The target was a tetratricopeptide repeat protein from Calidithermus.

Target sequence: MKCDASTTFPPHPQEALSDLLGQARHYLLHDEPGRALRYAQQAEHLARRTDNPPQWAKAQLLWGIGCLQLERPDVAILVLTGALGTYRLLGDREGEWHTLRLIARGWEAMKDLEQAGQTRQAADALDVFPTDGWLEDLVDLVAL

Starting minibinder sequence: MEKKIIRIVIDTEEDKVYVEYDDGTEEIYKLGDFSEELLKLLRRFLKAQEENPVKVYVELKDLD

Backbone model:
């Protein structure tokens, strides 16, 4: 039986990350973005320390959604641009698609419709058909 | 030689954004008033990620 567990990480870091991200999602869905950001921050920190880029990008994406709900599109665009870069390096087209749509909402909130349009065009060019309802529900909250 | 952004730090207590470059220099932008300088930074950062996607750290300071 192969059981070469990694001894360089705390026990169950993926379970801790999943719980933190789930809590952040829960509070975003229940209109408590301030609390959601605290869980997203903890998830971002843990994902970065444990070298988990997919979960790191997801934490930043949740953070960006919370910032949009708090009417801070300037902060949202900055953090979402970080997530965008990570999804691109991973080759995760669905993550990239969601992130670009959120950045476009940020530009709309900042009244920069030229940048919003260019960002949506970049998202459309990915030709993505989303399959993960976990993120789609969250993006629909701010993509009204 | 064109310098590249390697780290962005957002300080919501001071409403500032710190941009660190690969040559060790730093720029500071005021956050929250949608200044033309901030908009130029956002456009430049987004364009850089599109043309040469690299891992760039965006860190937020504690809200408390």
């Amino acid at each position: 039986m192969k059981c070469d567990a990694s001894t360089t990480f705390p026990p169950h870091p993926q379970e801790a990350l999943s719980d933190l991200l789930g809590q952040a999602r829960h509070y975003l869905l229940h209109d408590e973005p301030g609390r959601a950001l605290r869980y997203a921050q903890q998830a971002e920190h843990l994902a970065r320390r444990t070298d988990n880029p997919p979960q790191w990008a997801k934490a930043q994406l949740l953070w960006g959604i919370g910032c949009l709900q708090l009417e801070r599109p300037d902060v949202a665009i900055l953090v979402l641009t970080g997530a965008l870069g990570t999804y691109r390096l991973l080759g995760d087209r669905e993550g990239e698609w969601h992130t670009l749509r959120l950045i476009a909402r940020g530009w709309e909130a900042m009244k920069d419709l030229e940048q919003a349009g260019q960002t949506r065009q970049a998202a459309d060019a990915l030709d993505v058909f989303p399959t993960d309802g976990w993120l789609e529900d969250l993006v629909d909250l701010v993509a009204l | 030689m064109e310098k590249k952004i390697i780290r962005i730090v957002i300080d919501t207590e001071e409403d500032k954004v710190y941009v660190e470059y690969d040559d060790g220099t730093e720029e500071i932008y005021k956050l929250g008033d949608f200044s033309e300088e901030l908009l130029k930074l956002l456009r430049r950062f987004l364009k850089a990620q599109e043309e040469n996607p690299v891992k760039v750290y965006v860190e937020l300071k504690d809200l408390d």

Every structure and every statement about binding here is a prediction drawn from a modeled interface, not a measurement.

## Mutant 1: I10E

With I10E, predicted affinity fell sharply relative to the starting design, the running best at the outset. Ile10, on the binder's first strand, had rested against the target's Val75 and Leu78. The glutamate mutant could not be placed on the target with confidence. A carboxylate gives up favorable interactions with water when it is buried, and these hydrocarbon side chains probably offered nothing in return.

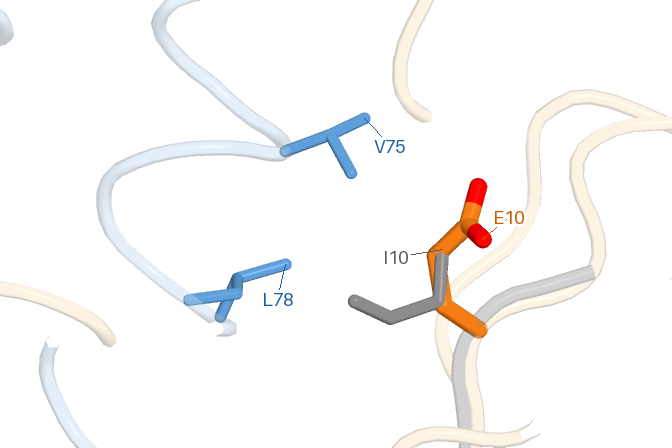
The I10E site beside target Val75 and Leu78, with the old side chain in gray, the new one in orange and target residues in blue. Here and below, any dashes link polar atoms that lie close in one sampled model; the text counts only contacts that most of the models share.

## Mutant 2: Q49R

Q49R left predicted affinity about where it was. Gln49, in the binder's helix, had shared a backbone hydrogen bond with target Arg88, whereas arginine only grazed target Thr81 and Gly85. Elsewhere, binder Leu60 and Lys61 gained backbone hydrogen bonds with target Arg48 and Gln41, which may have offset the loss. The mutation was not kept.

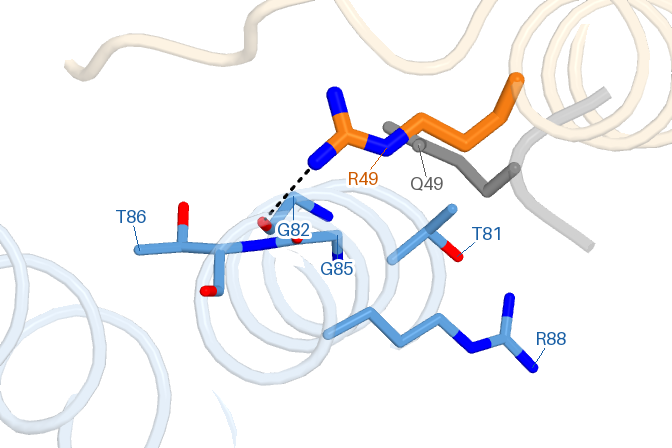
Q49R with target Thr81, Gly82, Gly85, Thr86 and Arg88.

## Mutant 3: L31E/L60M

L31E/L60M was inferior by the score, and neither mutation was retained. Leu31, in a binder loop, had lain against target Asp74 and Val75, and glutamate there brought a negative charge close to that of Asp74. On the binder's fourth strand, methionine preserved Leu60's contact with target Trp63. Repulsion at position 31 was the likelier cause, although the pair could not separate the two effects.

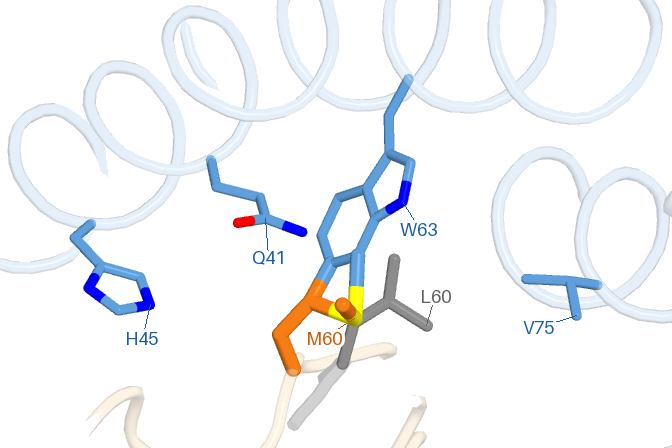
L60M with target Gln41, His45, Trp63 and Val75.

## Mutant 4: D62Q

For D62Q, the calculation showed no real preference. Asp62, in the binder's C-terminal tail, had only brushed target Gln41, and glutamine made no lasting contact at all. So peripheral a charge apparently contributed little, and the starting design remained the running best.

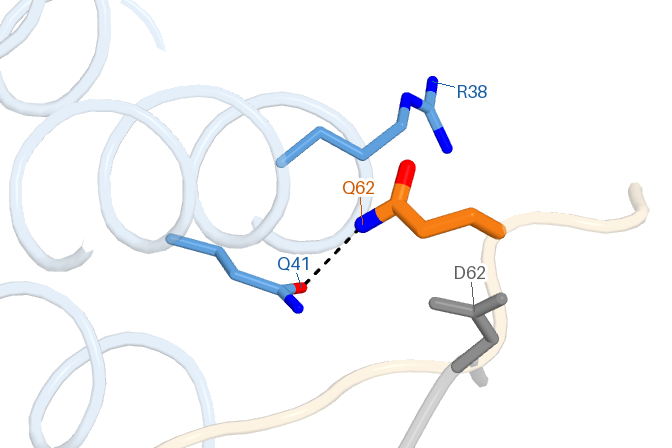
D62Q near target Arg38 and Gln41, with the old binder superimposed on the new pose.

## Mutant 5: L42M

L42M scored about level with the running best and was not adopted. From the binder's helix, Leu42 had nestled among target Ile77, Leu78, Trp107 and Met110. Methionine kept Leu78 and Trp107 and reached target Asp74, but let go of Ile77 and Met110. Trading a branched hydrophobic side chain for a more flexible one seemed to rearrange the packing without improving it.

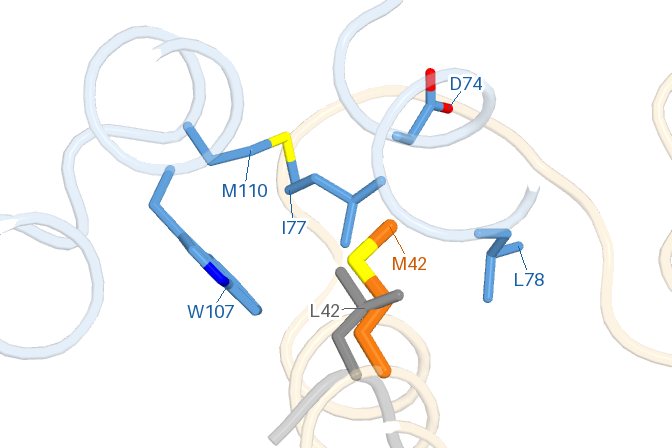
L42M among target Asp74, Ile77, Leu78, Trp107 and Met110.

## Mutant 6: V17E/R43V

V17E/R43V was strongly disfavored by the calculation, which found no reliable binding pose. Val17, on the binder's second strand, had touched target Leu78. Arg43, in the binder's helix, had lain along target Trp107 and Gln115 while forming a salt bridge with Asp112. One mutation put a charge against a nonpolar surface, and the other removed both the reach and the charge needed for the salt bridge. Either could have done the damage, and both were discarded.

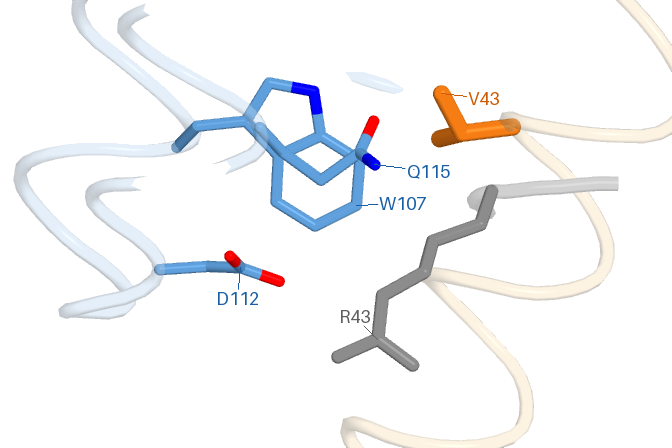
R43V near target Trp107, Asp112 and Gln115, with the mutant superimposed on the earlier design's pose.

## Mutant 7: F45Y

F45Y decreased predicted affinity. Phe45, in the binder's helix, had pressed its ring against target Thr81, but the tyrosine mutant's placement was uncertain. Tyrosine differs only by a hydroxyl group, which may have lacked room or a hydrogen-bonding partner. Without a dependable pose, that remained a guess, and phenylalanine stayed.

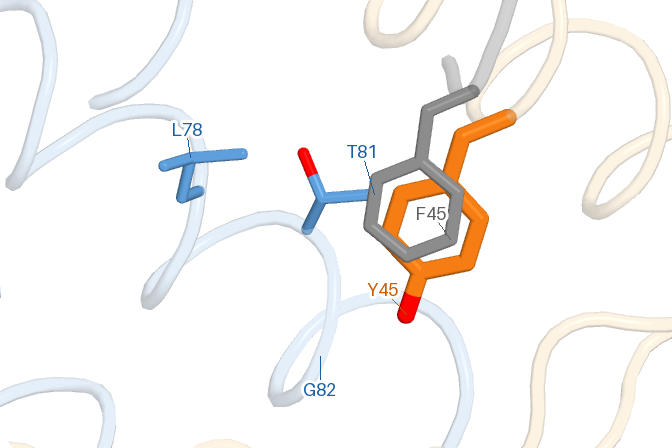
F45Y with target Leu78, Thr81 and Gly82.

## Mutant 8: L31N

L31N was disfavored by the calculation. Binder Leu31 had covered target Asp74 and Val75, whereas asparagine yielded no trustworthy model of the complex. Asparagine is close to leucine in shape but polar and uncharged. Repulsion alone therefore could not account for the trouble at this position, and the loss of nonpolar surface probably mattered too.

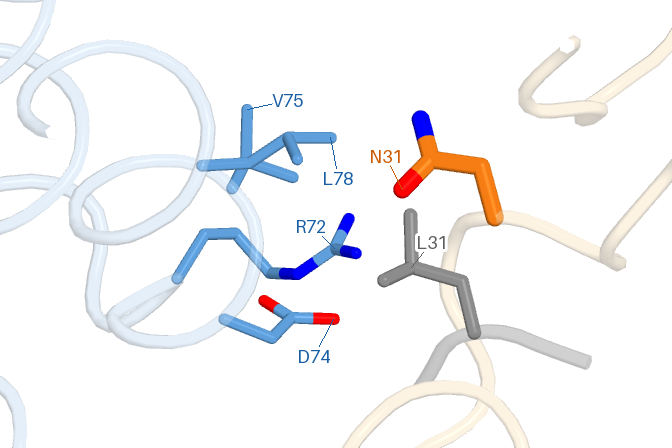
L31N with target Arg72, Asp74, Val75 and Leu78.

## Mutant 9: L31Q

Under L31Q, predicted affinity fell. Glutamine in the binder loop still reached target Val75, but it lost leucine's contact with target Asp74. Glutamate, asparagine and glutamine had now all appeared in inferior mutants, which suggested that this spot preferred a hydrophobic side chain even beside an acidic residue. Leu31 was retained.

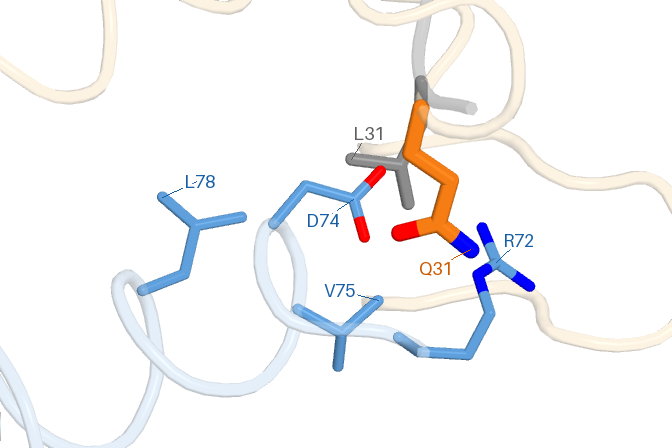
L31Q with target Arg72, Asp74, Val75 and Leu78.

## Mutant 10: Q49I/E50D

Q49I/E50D made no appreciable difference to the score. In the binder's helix, isoleucine exchanged Gln49's backbone hydrogen bond with target Arg88 for contact with target Gly85. Glu50 had scarcely reached Arg88, while aspartate formed a salt bridge with it. Gains and losses may have cancelled, or the bridge may have been worth little, as is common where water competes for the charges. Neither mutation was carried forward.

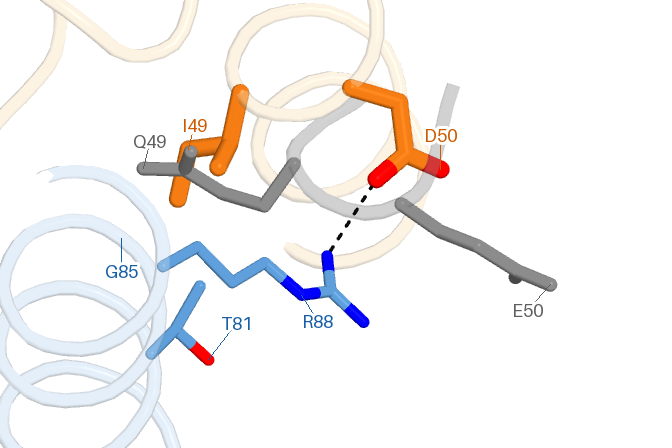
Q49I and E50D with target Thr81, Gly85 and Arg88.

## Mutant 11: L46M/N52G

With L46M/N52G, predicted affinity rose sharply, and this mutant became the running best. Leu46, in the binder's helix, had only skimmed target Thr81, Leu84, Ile103, Trp107, Gln115 and Thr119. Methionine settled against Thr81, Ile103 and Trp107, plausibly because its longer, unbranched chain could reach into this largely hydrophobic pocket. Binder Leu38 also gained contact with target Asp74.

Position 52, in the following binder loop, had no stable contact with the target as either asparagine or glycine. The contacts pointed to Met46, but glycine permits unusual backbone angles and might have eased the turn. Both mutations were carried forward, with their individual contributions unresolved.

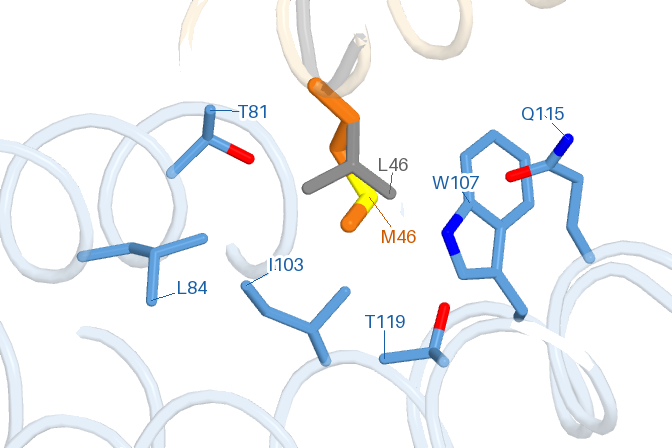
L46M among target Thr81, Leu84, Ile103, Trp107, Gln115 and Thr119.

## Mutant 12: M46D

M46D was far inferior by the score to the new running best. Aspartate gave up binder Met46's contacts with target Thr81, Ile103 and Trp107 and formed a salt bridge with target Arg88 instead. Binder Arg43 also came away from Trp107, and binder Phe34 from target Pro73. The ion pair appeared to be poor compensation for vacating a hydrophobic pocket, so methionine stayed.

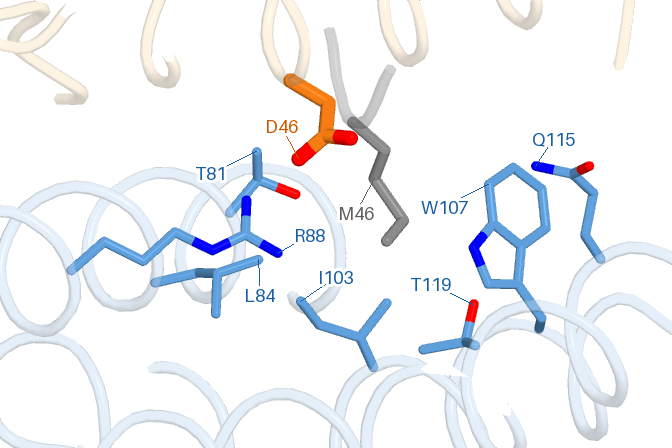
M46D with target Thr81, Leu84, Arg88, Ile103, Trp107, Gln115 and Thr119.

## Mutant 13: Y57W/V58K

After Y57W/V58K, predicted affinity was essentially unchanged. Both positions lay on the binder's fourth strand. Tyr57 had made only glancing contact with target Trp56 in the running best, and tryptophan leaned on it more fully. Lysine kept Val58's contact with target Val79, presumably through the hydrocarbon part of its chain. Binder Glu59 also gained a salt bridge with target Arg48. The added contacts brought no net benefit, and the pair was left behind.

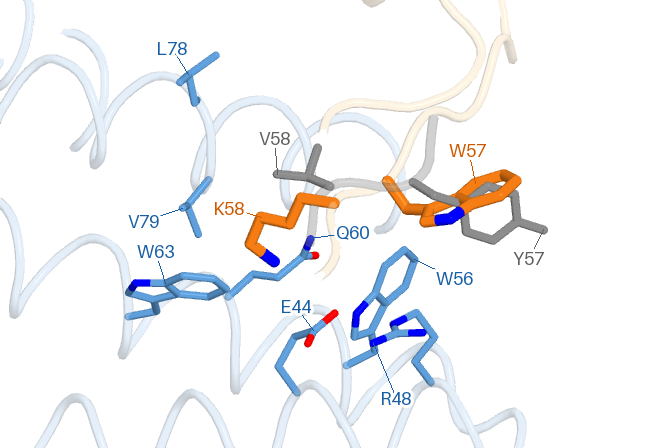
Y57W and V58K with target Glu44, Arg48, Trp56, Gln60, Trp63, Leu78 and Val79.

## Mutant 14: G32S

G32S produced a large decrease in predicted affinity and was dropped. Gly32, in a binder loop, had made a backbone hydrogen bond with target Asp74, whereas serine merely brushed target Arg72. Binder Leu31 lost Asp74, and binder Asp15 lost its salt bridge with Arg72. New contacts, including a backbone hydrogen bond between Leu31 and Arg72, did not compensate. The loop probably depended on a conformation or a close approach that glycine, lacking a side chain, allowed.

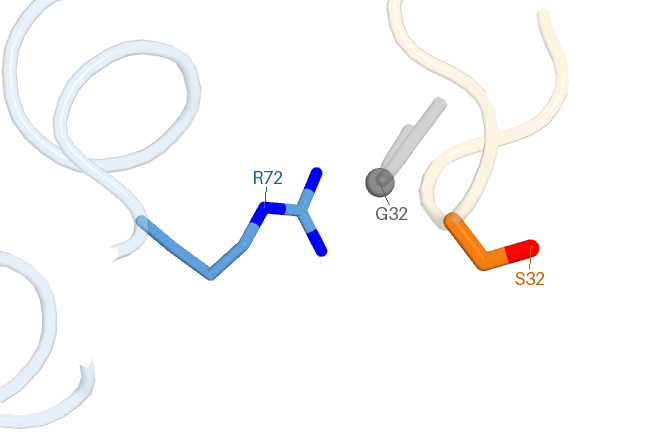
G32S beside target Arg72, with the old binder superimposed on the new pose.

## Mutant 15: D15L/Q49E

The calculation strongly disfavored D15L/Q49E. Leucine on the binder's second strand abolished Asp15's salt bridge with target Arg72 and found no steady partner. Glutamate at binder position 49 still touched target Thr81 and kept the backbone hydrogen bond with Arg88, but lost glutamine's hydrogen bond to the Thr81 backbone.

The pose shifted, with binder Leu31 and Gly32 leaving target Asp74 and binder Phe34 leaving Pro73. Since position 49 had tolerated other residues in the starting design, suspicion fell on D15L, though it was never tested alone. Neither mutation was kept.

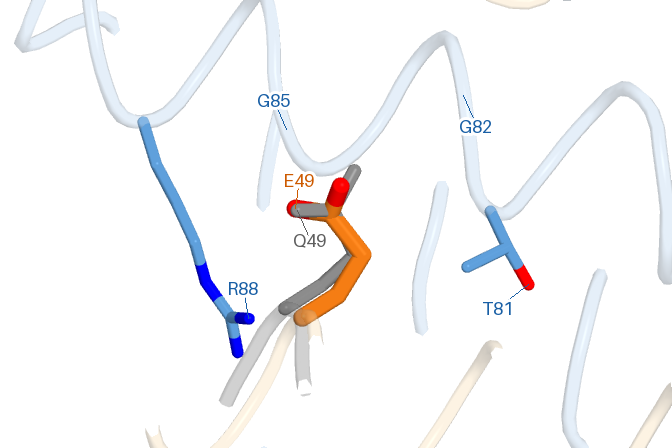
Q49E with target Thr81, Gly82, Gly85 and Arg88.

## Mutant 16: V17L

V17L lowered predicted affinity and was not retained. On the binder's second strand, leucine touched target Leu78 just as valine had. Farther away, binder Leu31 lost target Asp74 and binder Pro53 lost target Leu89, while other contacts formed. The local contact did not explain the result, though the extra bulk may have nudged the binder out of its preferred position.

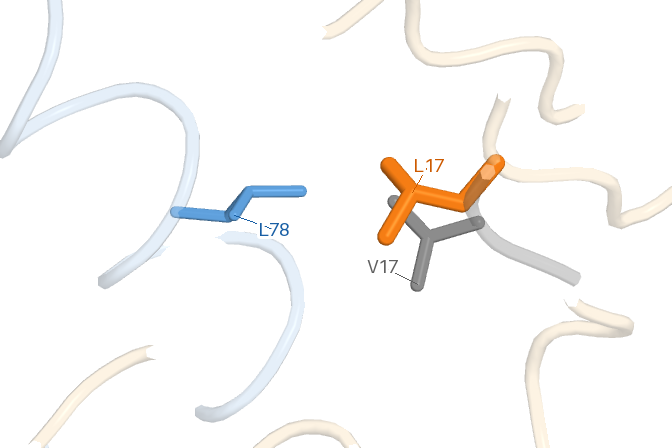
V17L beside target Leu78.

## Mutant 17: L42M

When L42M was made in the L46M/N52G background, predicted affinity increased, and the mutant became the running best. This time methionine preserved binder Leu42's contacts with target Ile77, Leu78, Trp107 and Met110 while adding Asp74. Binder Met46 reached target Thr119, and binder Val58 and Glu59 gained a backbone hydrogen bond with target Gln60 and a salt bridge with Arg48, respectively. Binder Leu38 lost Asp74, and Gln49 lost its hydrogen bond to Thr81.

The same mutation had been neutral in the starting design. Positions 42 and 46 lay one helical turn apart and both touched Trp107, so the two methionines may have helped each other fit.

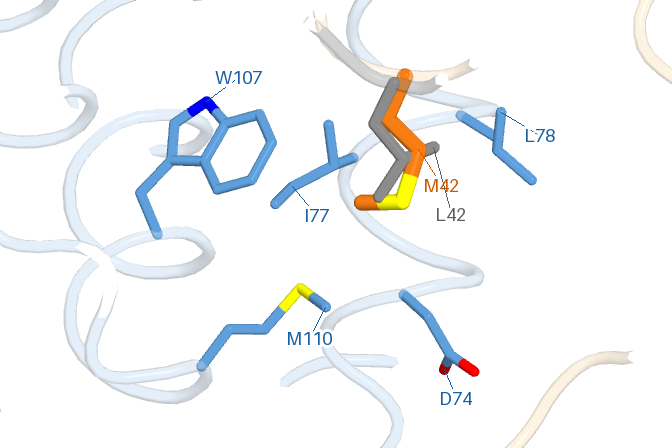
L42M in the L46M/N52G background, among target Asp74, Ile77, Leu78, Trp107 and Met110.

## Mutant 18: I10V/M46W

For I10V/M46W, predicted affinity fell steeply, and both mutations were rejected. Valine, a carbon shorter than binder Ile10, barely reached target Val75 and Leu78. Tryptophan at binder position 46 kept methionine's contacts with target Ile103 and Thr119 and added Leu84 and Leu100, but lost Trp107. Binder Arg43 lost Trp107 as well. One site may have been underfilled and the other crowded, but the blame could not be divided.

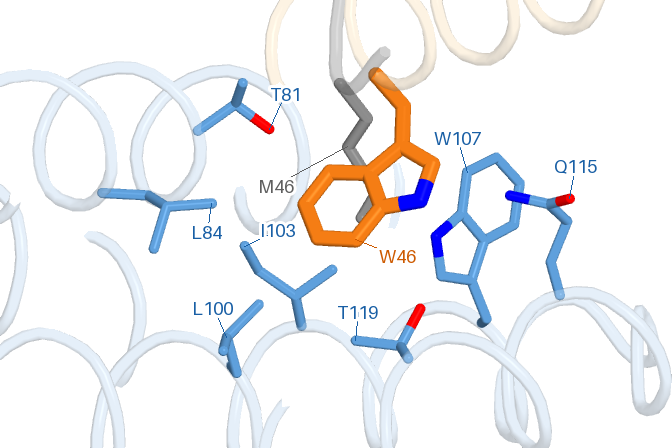
M46W among target Thr81, Leu84, Leu100, Ile103, Trp107, Gln115 and Thr119.

## What the predictions favored

The best design overall carried L42M/L46M/N52G. It was far superior to the starting design by the score, and its interface was modeled with confidence.

Final sequence: MEKKIIRIVIDTEEDKVYVEYDDGTEEIYKLGDFSEELLKLMRRFMKAQEEGPVKVYVELKDLD

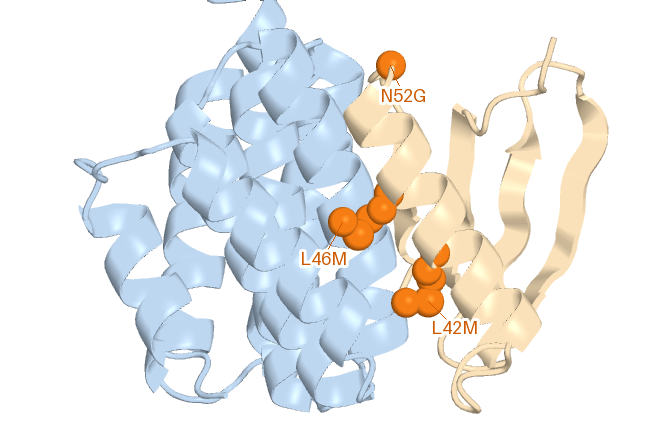
The whole final complex, with the target in pale blue, the binder in pale orange and the side chains that differ from the start as orange spheres.

The predictions favored flexible hydrophobic side chains on the binder's helix, with Met42 against target Ile77, Leu78, Trp107 and Met110, and Met46 against Ile103, Trp107 and Thr119. Met42 helped only once Met46 and Gly52 were present. Nearby, binder position 45 was better served by phenylalanine than by tyrosine.

Around target Asp74, Val75 and Leu78, the calculation preferred closely fitted nonpolar residues, namely binder Ile10, Val17 and Leu31, along with Gly32 for its backbone hydrogen bond. The salt bridges from binder Asp15 to target Arg72 and from binder Arg43 to target Asp112 looked worth preserving, although each was mutated only as part of a pair. Binder positions 49, 50, 57, 58 and 62 appeared more forgiving, but offered no predicted gain.

By these predictions, a binder for this target should avoid charged or polar groups at the hydrophobic contacts of positions 10, 31 and 46, a side chain at position 32, extra bulk at position 17, and any exchange of snug packing for a new salt bridge.